# Fitting a Minibinder to a Pseudomonas DUF1493 Protein

This site on a DUF1493 domain-containing protein from Pseudomonas mixes acidic side chains with nonpolar ones and stretches of loop backbone. Charged and polar groups are comfortable in water, so a binder must compensate them for any water it displaces. The binder here is a 66-residue minibinder with two helices.

Target sequence: MHLAPGFPDDANMRQLMQLLHEEIGLPERKALHLKTAINLDLDCDGADARHLLLALEEQFELDLADFDSYRYFQPEGFDPHLKRRAKGRGDKLPLTIGMLYQAIKLRRWDTRALESL

Starting design: PRPGDTPEEERRRKRRAYRPIREWRKAQIEQVKERAAREGLSKGETEALKERVRAEARALIAAADQ

Structure prediction before any mutation:
Amino acid sequence: MHLAPGFPDDANMRQLMQLLHEEIGLPERKALHLKTAINLDLDCDGADARHLLLALEEQFELDLADFDSYRYFQPEGFDPHLKRRAKGRGDKLPLTIGMLYQAIKLRRWDTRALESL
Amino acid sequence: PRPGDTPEEERRRKRRAYRPIREWRKAQIEQVKERAAREGLSKGETEALKERVRAEARALIAAADQ
Repeated sequence: MHLAPGFPDDANMRQLMQLLHEEIGLPERKALHLKTAINLDLDCDGADARHLLLALEEQFELDLADFDSYRYFQPEGFDPHLKRRAKGRGDKLPLTIGMLYQAIKLRRWDTRALESL
Repeated sequence: PRPGDTPEEERRRKRRAYRPIREWRKAQIEQVKERAAREGLSKGETEALKERVRAEARALIAAADQ
């Protein structure tokens, strides 16, 4: 995997990127950025999103009490037919690599702080 | 890796290829937690066992990447 200039070069970032690669498969030839949205740019959703969050919580011991998956992902079992006719699809916020990294450094999710990045 | 794949196609192929490895890793981590609870393992012992599982998963992922 290739990281754009400006990525932190520490163990937390390397471990995060390895976990992302294992859970959703990162492209090896394209640079990734802190603003890359795993849900919007890398198509992480459904069961893959749930499994990634569980893995993040387990590996980094994150306090996810403030995490609201509905802000970033459709509920599991969401009818894709409704996406074509409703605005809900365009309402999901980006869940970026930078947000995940910062949450790991803080050991907790803080929606207001992380969405202000 | 397949020449000519878009980044999206490559991600999907990798995600499918890694799925059995992720499932194995998750099952092993759960077994470590159950053992730790059953045997009263320390946090340090538990984390060492989990890290061994994660290291093996990384090796399997690297082998799948070829």

All structures and outcomes here are computed predictions and may not match real binding. Each variant adds one binder mutation to the current lead, initially the starting design, and is compared with that lead.

## 1. E8P

Q: Would you keep the E8P variant or drop it?

A: Drop it; predicted binding suffers. Binder E8, in helix 1, sits near the like charge of target D43. Proline removes that charge, but the binder no longer docks reliably. Its rigid ring may disturb the start of the helix.

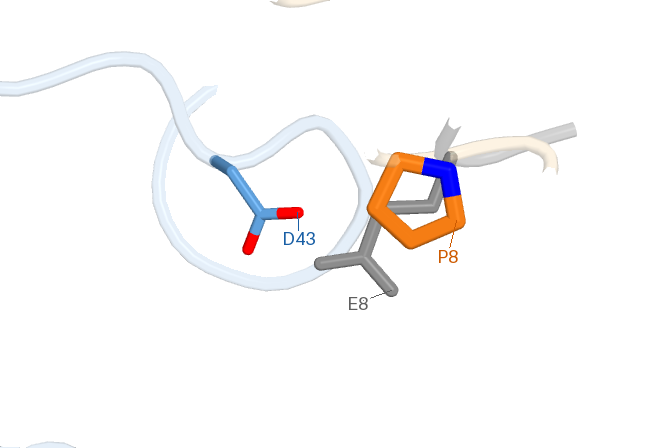
E8P near target D43, with the old side chain gray, the new one orange and the target blue. Each close-up shows one of several predicted models, with close polar atoms joined by dashes; the text counts only contacts that most of the models share.

## 2. R15K

Q: What happens to binding when the binder carries R15K?

A: It is expected to deteriorate. From helix 1, R15 hydrogen-bonds to the backbone of target I24, L42 and D43, rests against I24 and forms a salt bridge with D48. With lysine, placement becomes uncertain. The charge remains, but one amine probably cannot reproduce arginine's spread of hydrogen bonds.

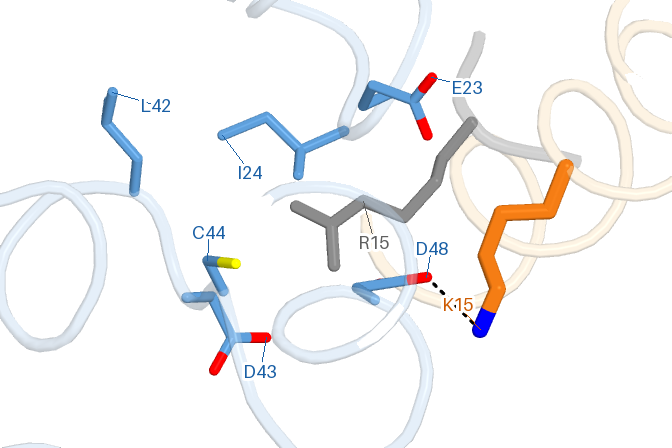
R15K with target I24, L42, D43 and D48.

## 3. R15W

Q: How is binding affected by R15W?

A: Negatively, the prediction says. No dependable complex emerges. Tryptophan offers a broad surface, but with no charge and a single side-chain donor, it seems ill suited to the target backbone and D48 that arginine engages.

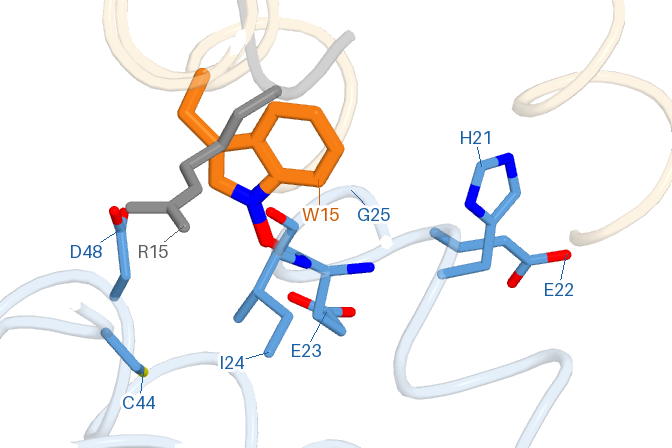
R15W with target I24, C44 and D48.

## 4. E10L

Q: Would E10L help or hurt the interaction with the target?

A: It is predicted to hurt. Binder E10, in helix 1, only grazes target E28, yet leucine leaves the binding mode unsettled. So faint a contact does not explain the loss.

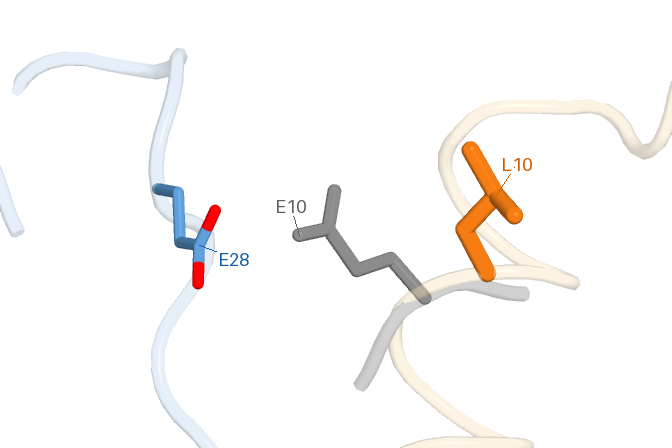
E10L beside target E28.

## 5. R15Y

Q: Suppose someone swaps in R15Y. Is that an upgrade for binding?

A: No, a large predicted downgrade. Arginine's network gives way to an ill-defined complex. Together with lysine and tryptophan, tyrosine suggests that this position needs both positive charge and several hydrogen-bond donors.

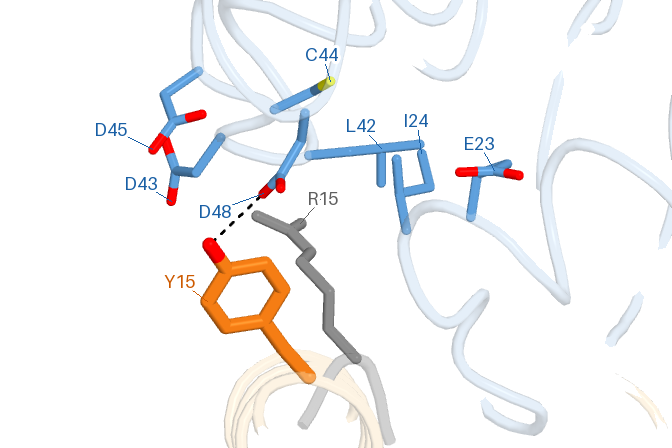
R15Y with target I24, L42, D43 and D48.

## 6. R25V

Q: Would you keep or drop R25V?

A: Drop it; modelled binding weakens. R25, in helix 1, forms salt bridges with target E22 and E23. Valine is short and neutral, so it cannot supply them, which may be why the binder finds no clear seat.

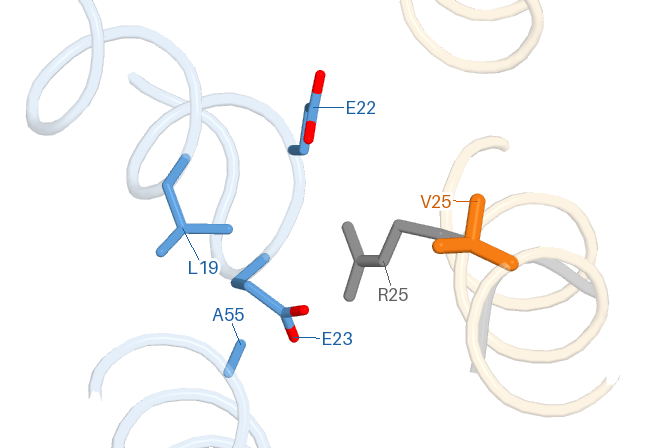
R25V with target L19, E22, E23 and A55.

## 7. R54T

Q: What happens to binding with R54T in place?

A: It is expected to deteriorate sharply. R54, in helix 2, pairs with target E58 and lies against Q59. The threonine variant cannot be placed reliably, plausibly because it lacks both the reach and the charge.

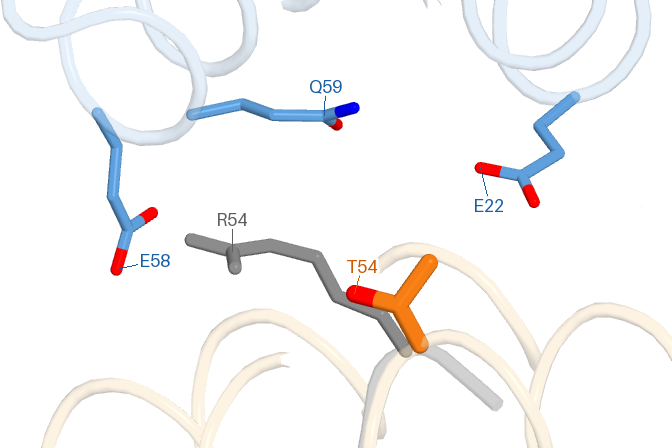
R54T with target E22, E58 and Q59.

## 8. R58L

Q: How does R58L affect binding?

A: Very negatively, as modelled. Binder R58, in helix 2, leans on target Q18, while leucine leaves the docking in doubt. That contact hardly explains so large a drop, though losing positive charge near an acidic surface may contribute.

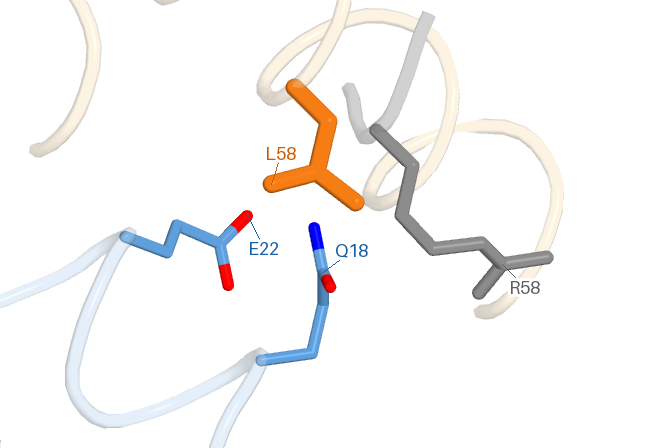
R58L with target Q18 and E22.

## 9. E8N

Q: Would E8N help or hurt the interaction?

A: Help, by prediction, and this variant becomes the current lead. Glutamate puts a negative charge near target D43, whereas asparagine makes no lasting target contact. The gain probably comes from relieving repulsion without proline's backbone constraints.

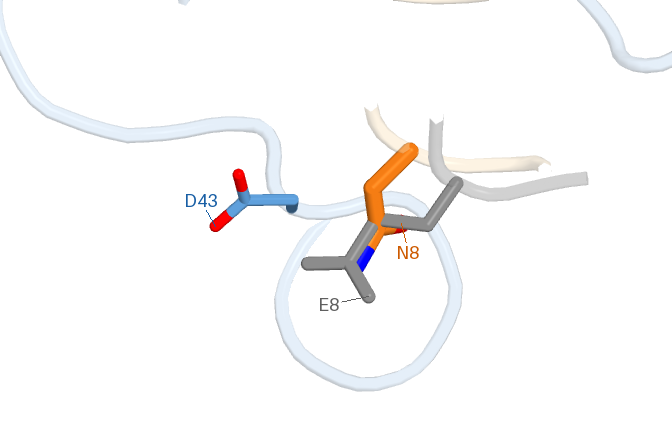
E8N near target D43.

## 10. D5E

Q: Suppose the binder takes on D5E. Is that an upgrade?

A: Yes, a predicted upgrade, and D5E joins E8N in the current lead. Binder D5, in the opening loop, has no stable target contact, while the longer glutamate just brushes target R29. Binder P1 now meets R29 too, and binder P7 and E10 settle against target P27, although binder R12 loses its salt bridge to target D43. A closer fit along this target loop may explain the gain.

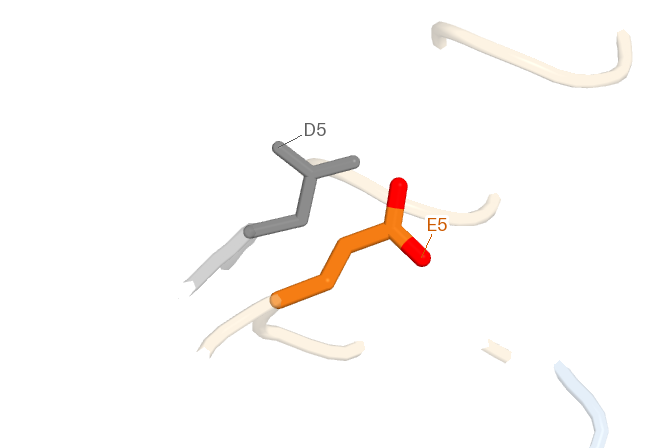
D5E, with no target residue near enough to be drawn.

## 11. E10Q

Q: Should the E10Q variant be kept or dropped?

A: Dropped; computed binding suffers. In the current lead, E10 lies against target P27 and E28 and hydrogen-bonds to the E28 backbone, despite their like charges. Glutamine only skims E28. Binder P1 and P7 lose contact with target E28 and P27, respectively, though binder R12 regains target D43. The fit along the loop apparently outweighs the repulsion.

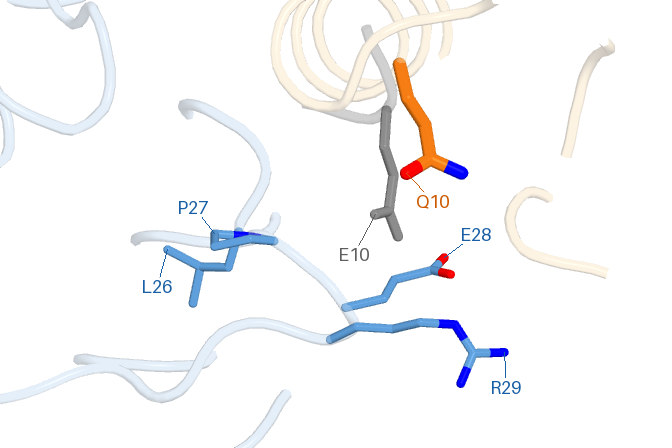
E10Q with target L26, P27, E28 and R29.

## 12. Y18I

Q: What happens to binding when the binder carries Y18I?

A: Predicted binding falls steeply. Y18, in helix 1, rests on target H21 and E22 and hydrogen-bonds to H21. Isoleucine scarcely reaches target E22 and E23, and the binder shifts. Its N8 and R12 gain contacts around target D43, while its P1 and P7 lose contacts along target P27 to R29. A branched side chain seems a poor substitute for the flat ring.

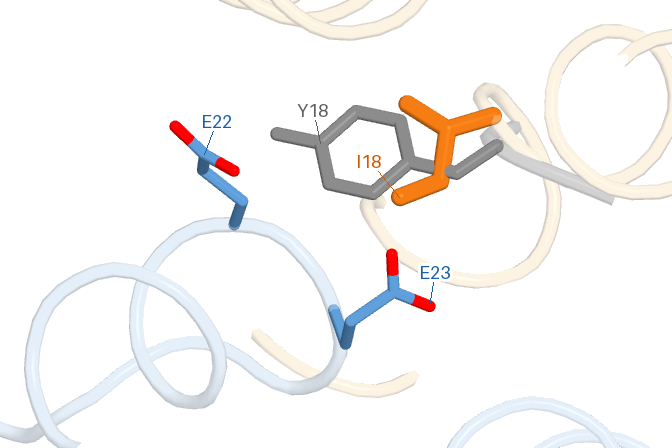
Y18I near target E22 and E23, with the old binder laid onto the new pose.

## 13. K14Y

Q: How is binding affected by K14Y?

A: Very negatively, in the prediction. In the current lead, K14 of helix 1 only lightly touches target H21, G25, L26 and E28, yet tyrosine yields no trustworthy arrangement. Added bulk or lost charge could be responsible, but these contacts do not settle it.

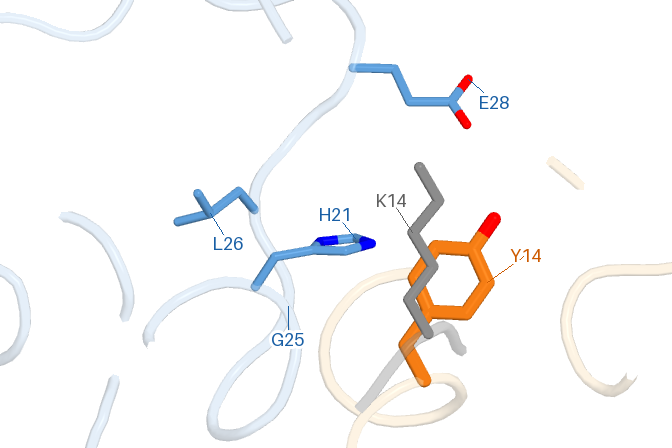
K14Y with target H21, G25, L26 and E28.

## 14. Y18F

Q: Does Y18F help or hurt the interaction?

A: It is expected to help, and the current lead takes it on. Phenylalanine stays against target H21 and E22 but gives up the hydrogen bond to H21, and binder R11 loses contact with target G25. Set beside Y18I, this suggests that the ring matters and the hydroxyl is dispensable, perhaps because it costs energy to take out of water.

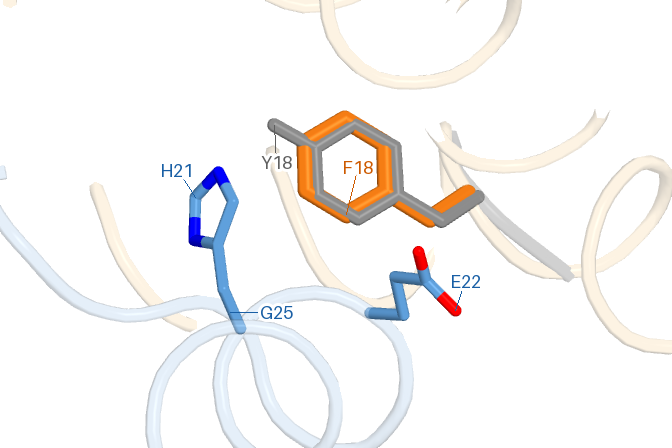
Y18F with target H21, E22 and G25.

## 15. E5R

Q: Suppose someone swaps in E5R. Would that be an upgrade?

A: No, a modelled downgrade. Binder E5 makes a backbone hydrogen bond with target R29, whereas arginine holds no steady contact, possibly because the positive charges repel. Binder P1 and E10 lose packing along target P27 to R29, and new contacts from binder R11, K14 and R15 apparently do not compensate.

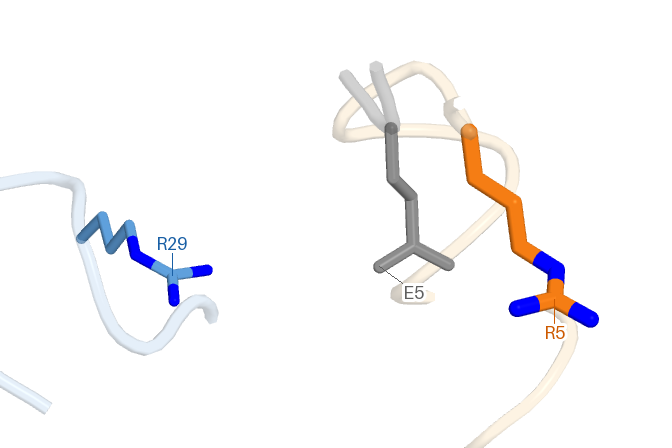
E5R near target R29.

## 16. R25Y

Q: Would you keep the R25Y variant or drop it?

A: Drop it; predicted binding suffers badly. Tyrosine cannot replace the salt bridges to target E22 and E23, and the binder's position becomes uncertain. Both a small and a large neutral residue fall short here, which points to charge as the need.

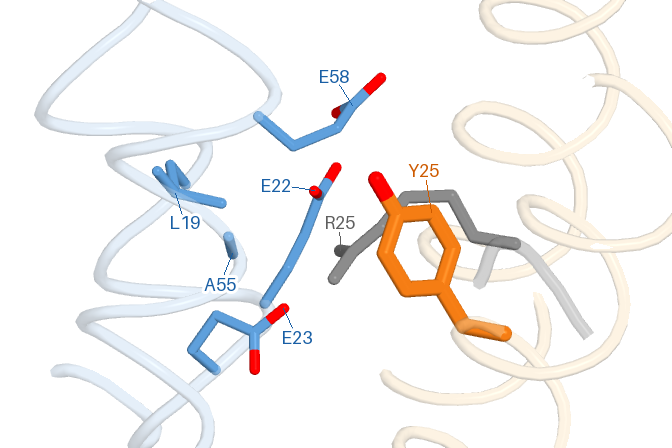
R25Y with target L19, E22, E23 and E58.

## 17. R22Y

Q: What becomes of binding with R22Y?

A: It is expected to deteriorate greatly. Binder R22, in helix 1, lies across target E22 and E23, hydrogen-bonding to the backbone of the first and forming a salt bridge with the second. Tyrosine gives no convincing complex, probably because a stiff, neutral ring cannot do all these jobs.

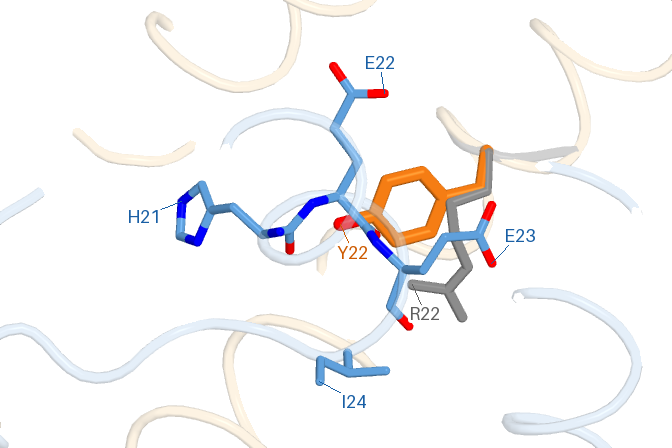
R22Y laid onto the earlier design's pose, with target H21, E22, E23 and I24.

## 18. R11M

Q: How does R11M affect binding?

A: Positively, as computed, so it enters the current lead. R11, in helix 1, touches target L42 and hydrogen-bonds to its backbone. Methionine gives up that bond and nestles against target I24, P27 and L42, a nonpolar patch that likely suits its flexible, oily side chain. Binder R12 also gains salt bridges to target D43 and D48, which may contribute.

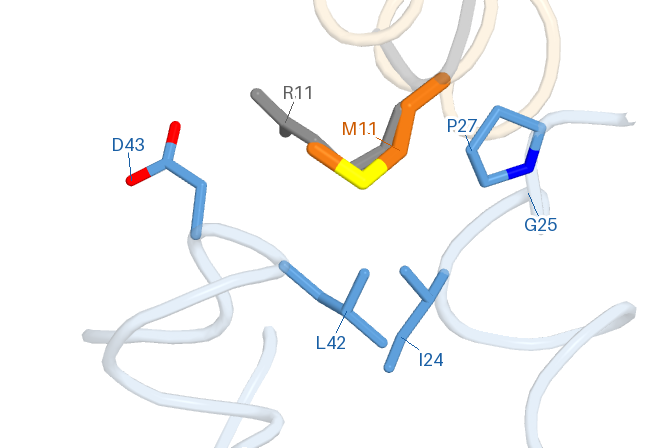
R11M with target I24, P27, L42 and D43.

## What this target wants from a binder

The best design overall carries D5E, E8N, R11M and Y18F. Its predicted binding is far better than that of the start, and its interface is modelled with confidence.

Final design: PRPGETPNEEMRRKRRAFRPIREWRKAQIEQVKERAAREGLSKGETEALKERVRAEARALIAAADQ

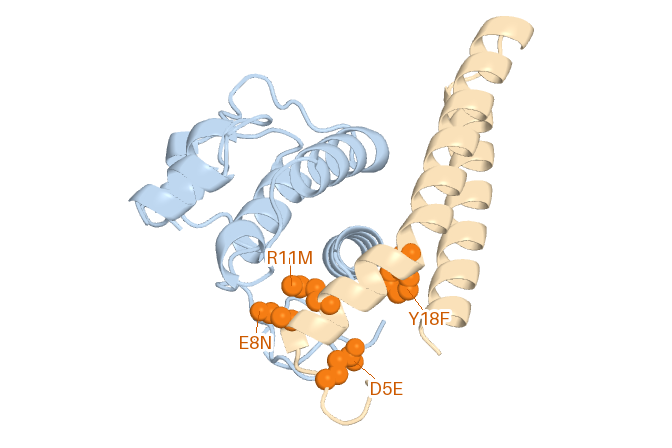
The whole final complex, with the target pale blue, the binder pale orange and side chains that differ from the start as orange spheres.

The predictions favor arginines facing the target's acids. Binder R15 engages target D48 and nearby backbone, binder R22 and R25 hold target E22 and E23, and binder R54 pairs with target E58. They also favor keeping binder K14 and R58, for less clear reasons.

Alongside these charges, the preferred binder has phenylalanine at 18 against target H21 and E22, and methionine at 11 on the nonpolar patch. Position 8, near target D43, does best with neutral asparagine, while glutamates at 5 and 10 suit the target loop, where both form salt bridges with R29 in the final design.

The predictions argue against proline at binder position 8, arginine at 5, losing the acid at 10 or the ring at 18, and neutral replacements for the arginines at 15, 22, 25, 54 and 58. At 15, even lysine falls short.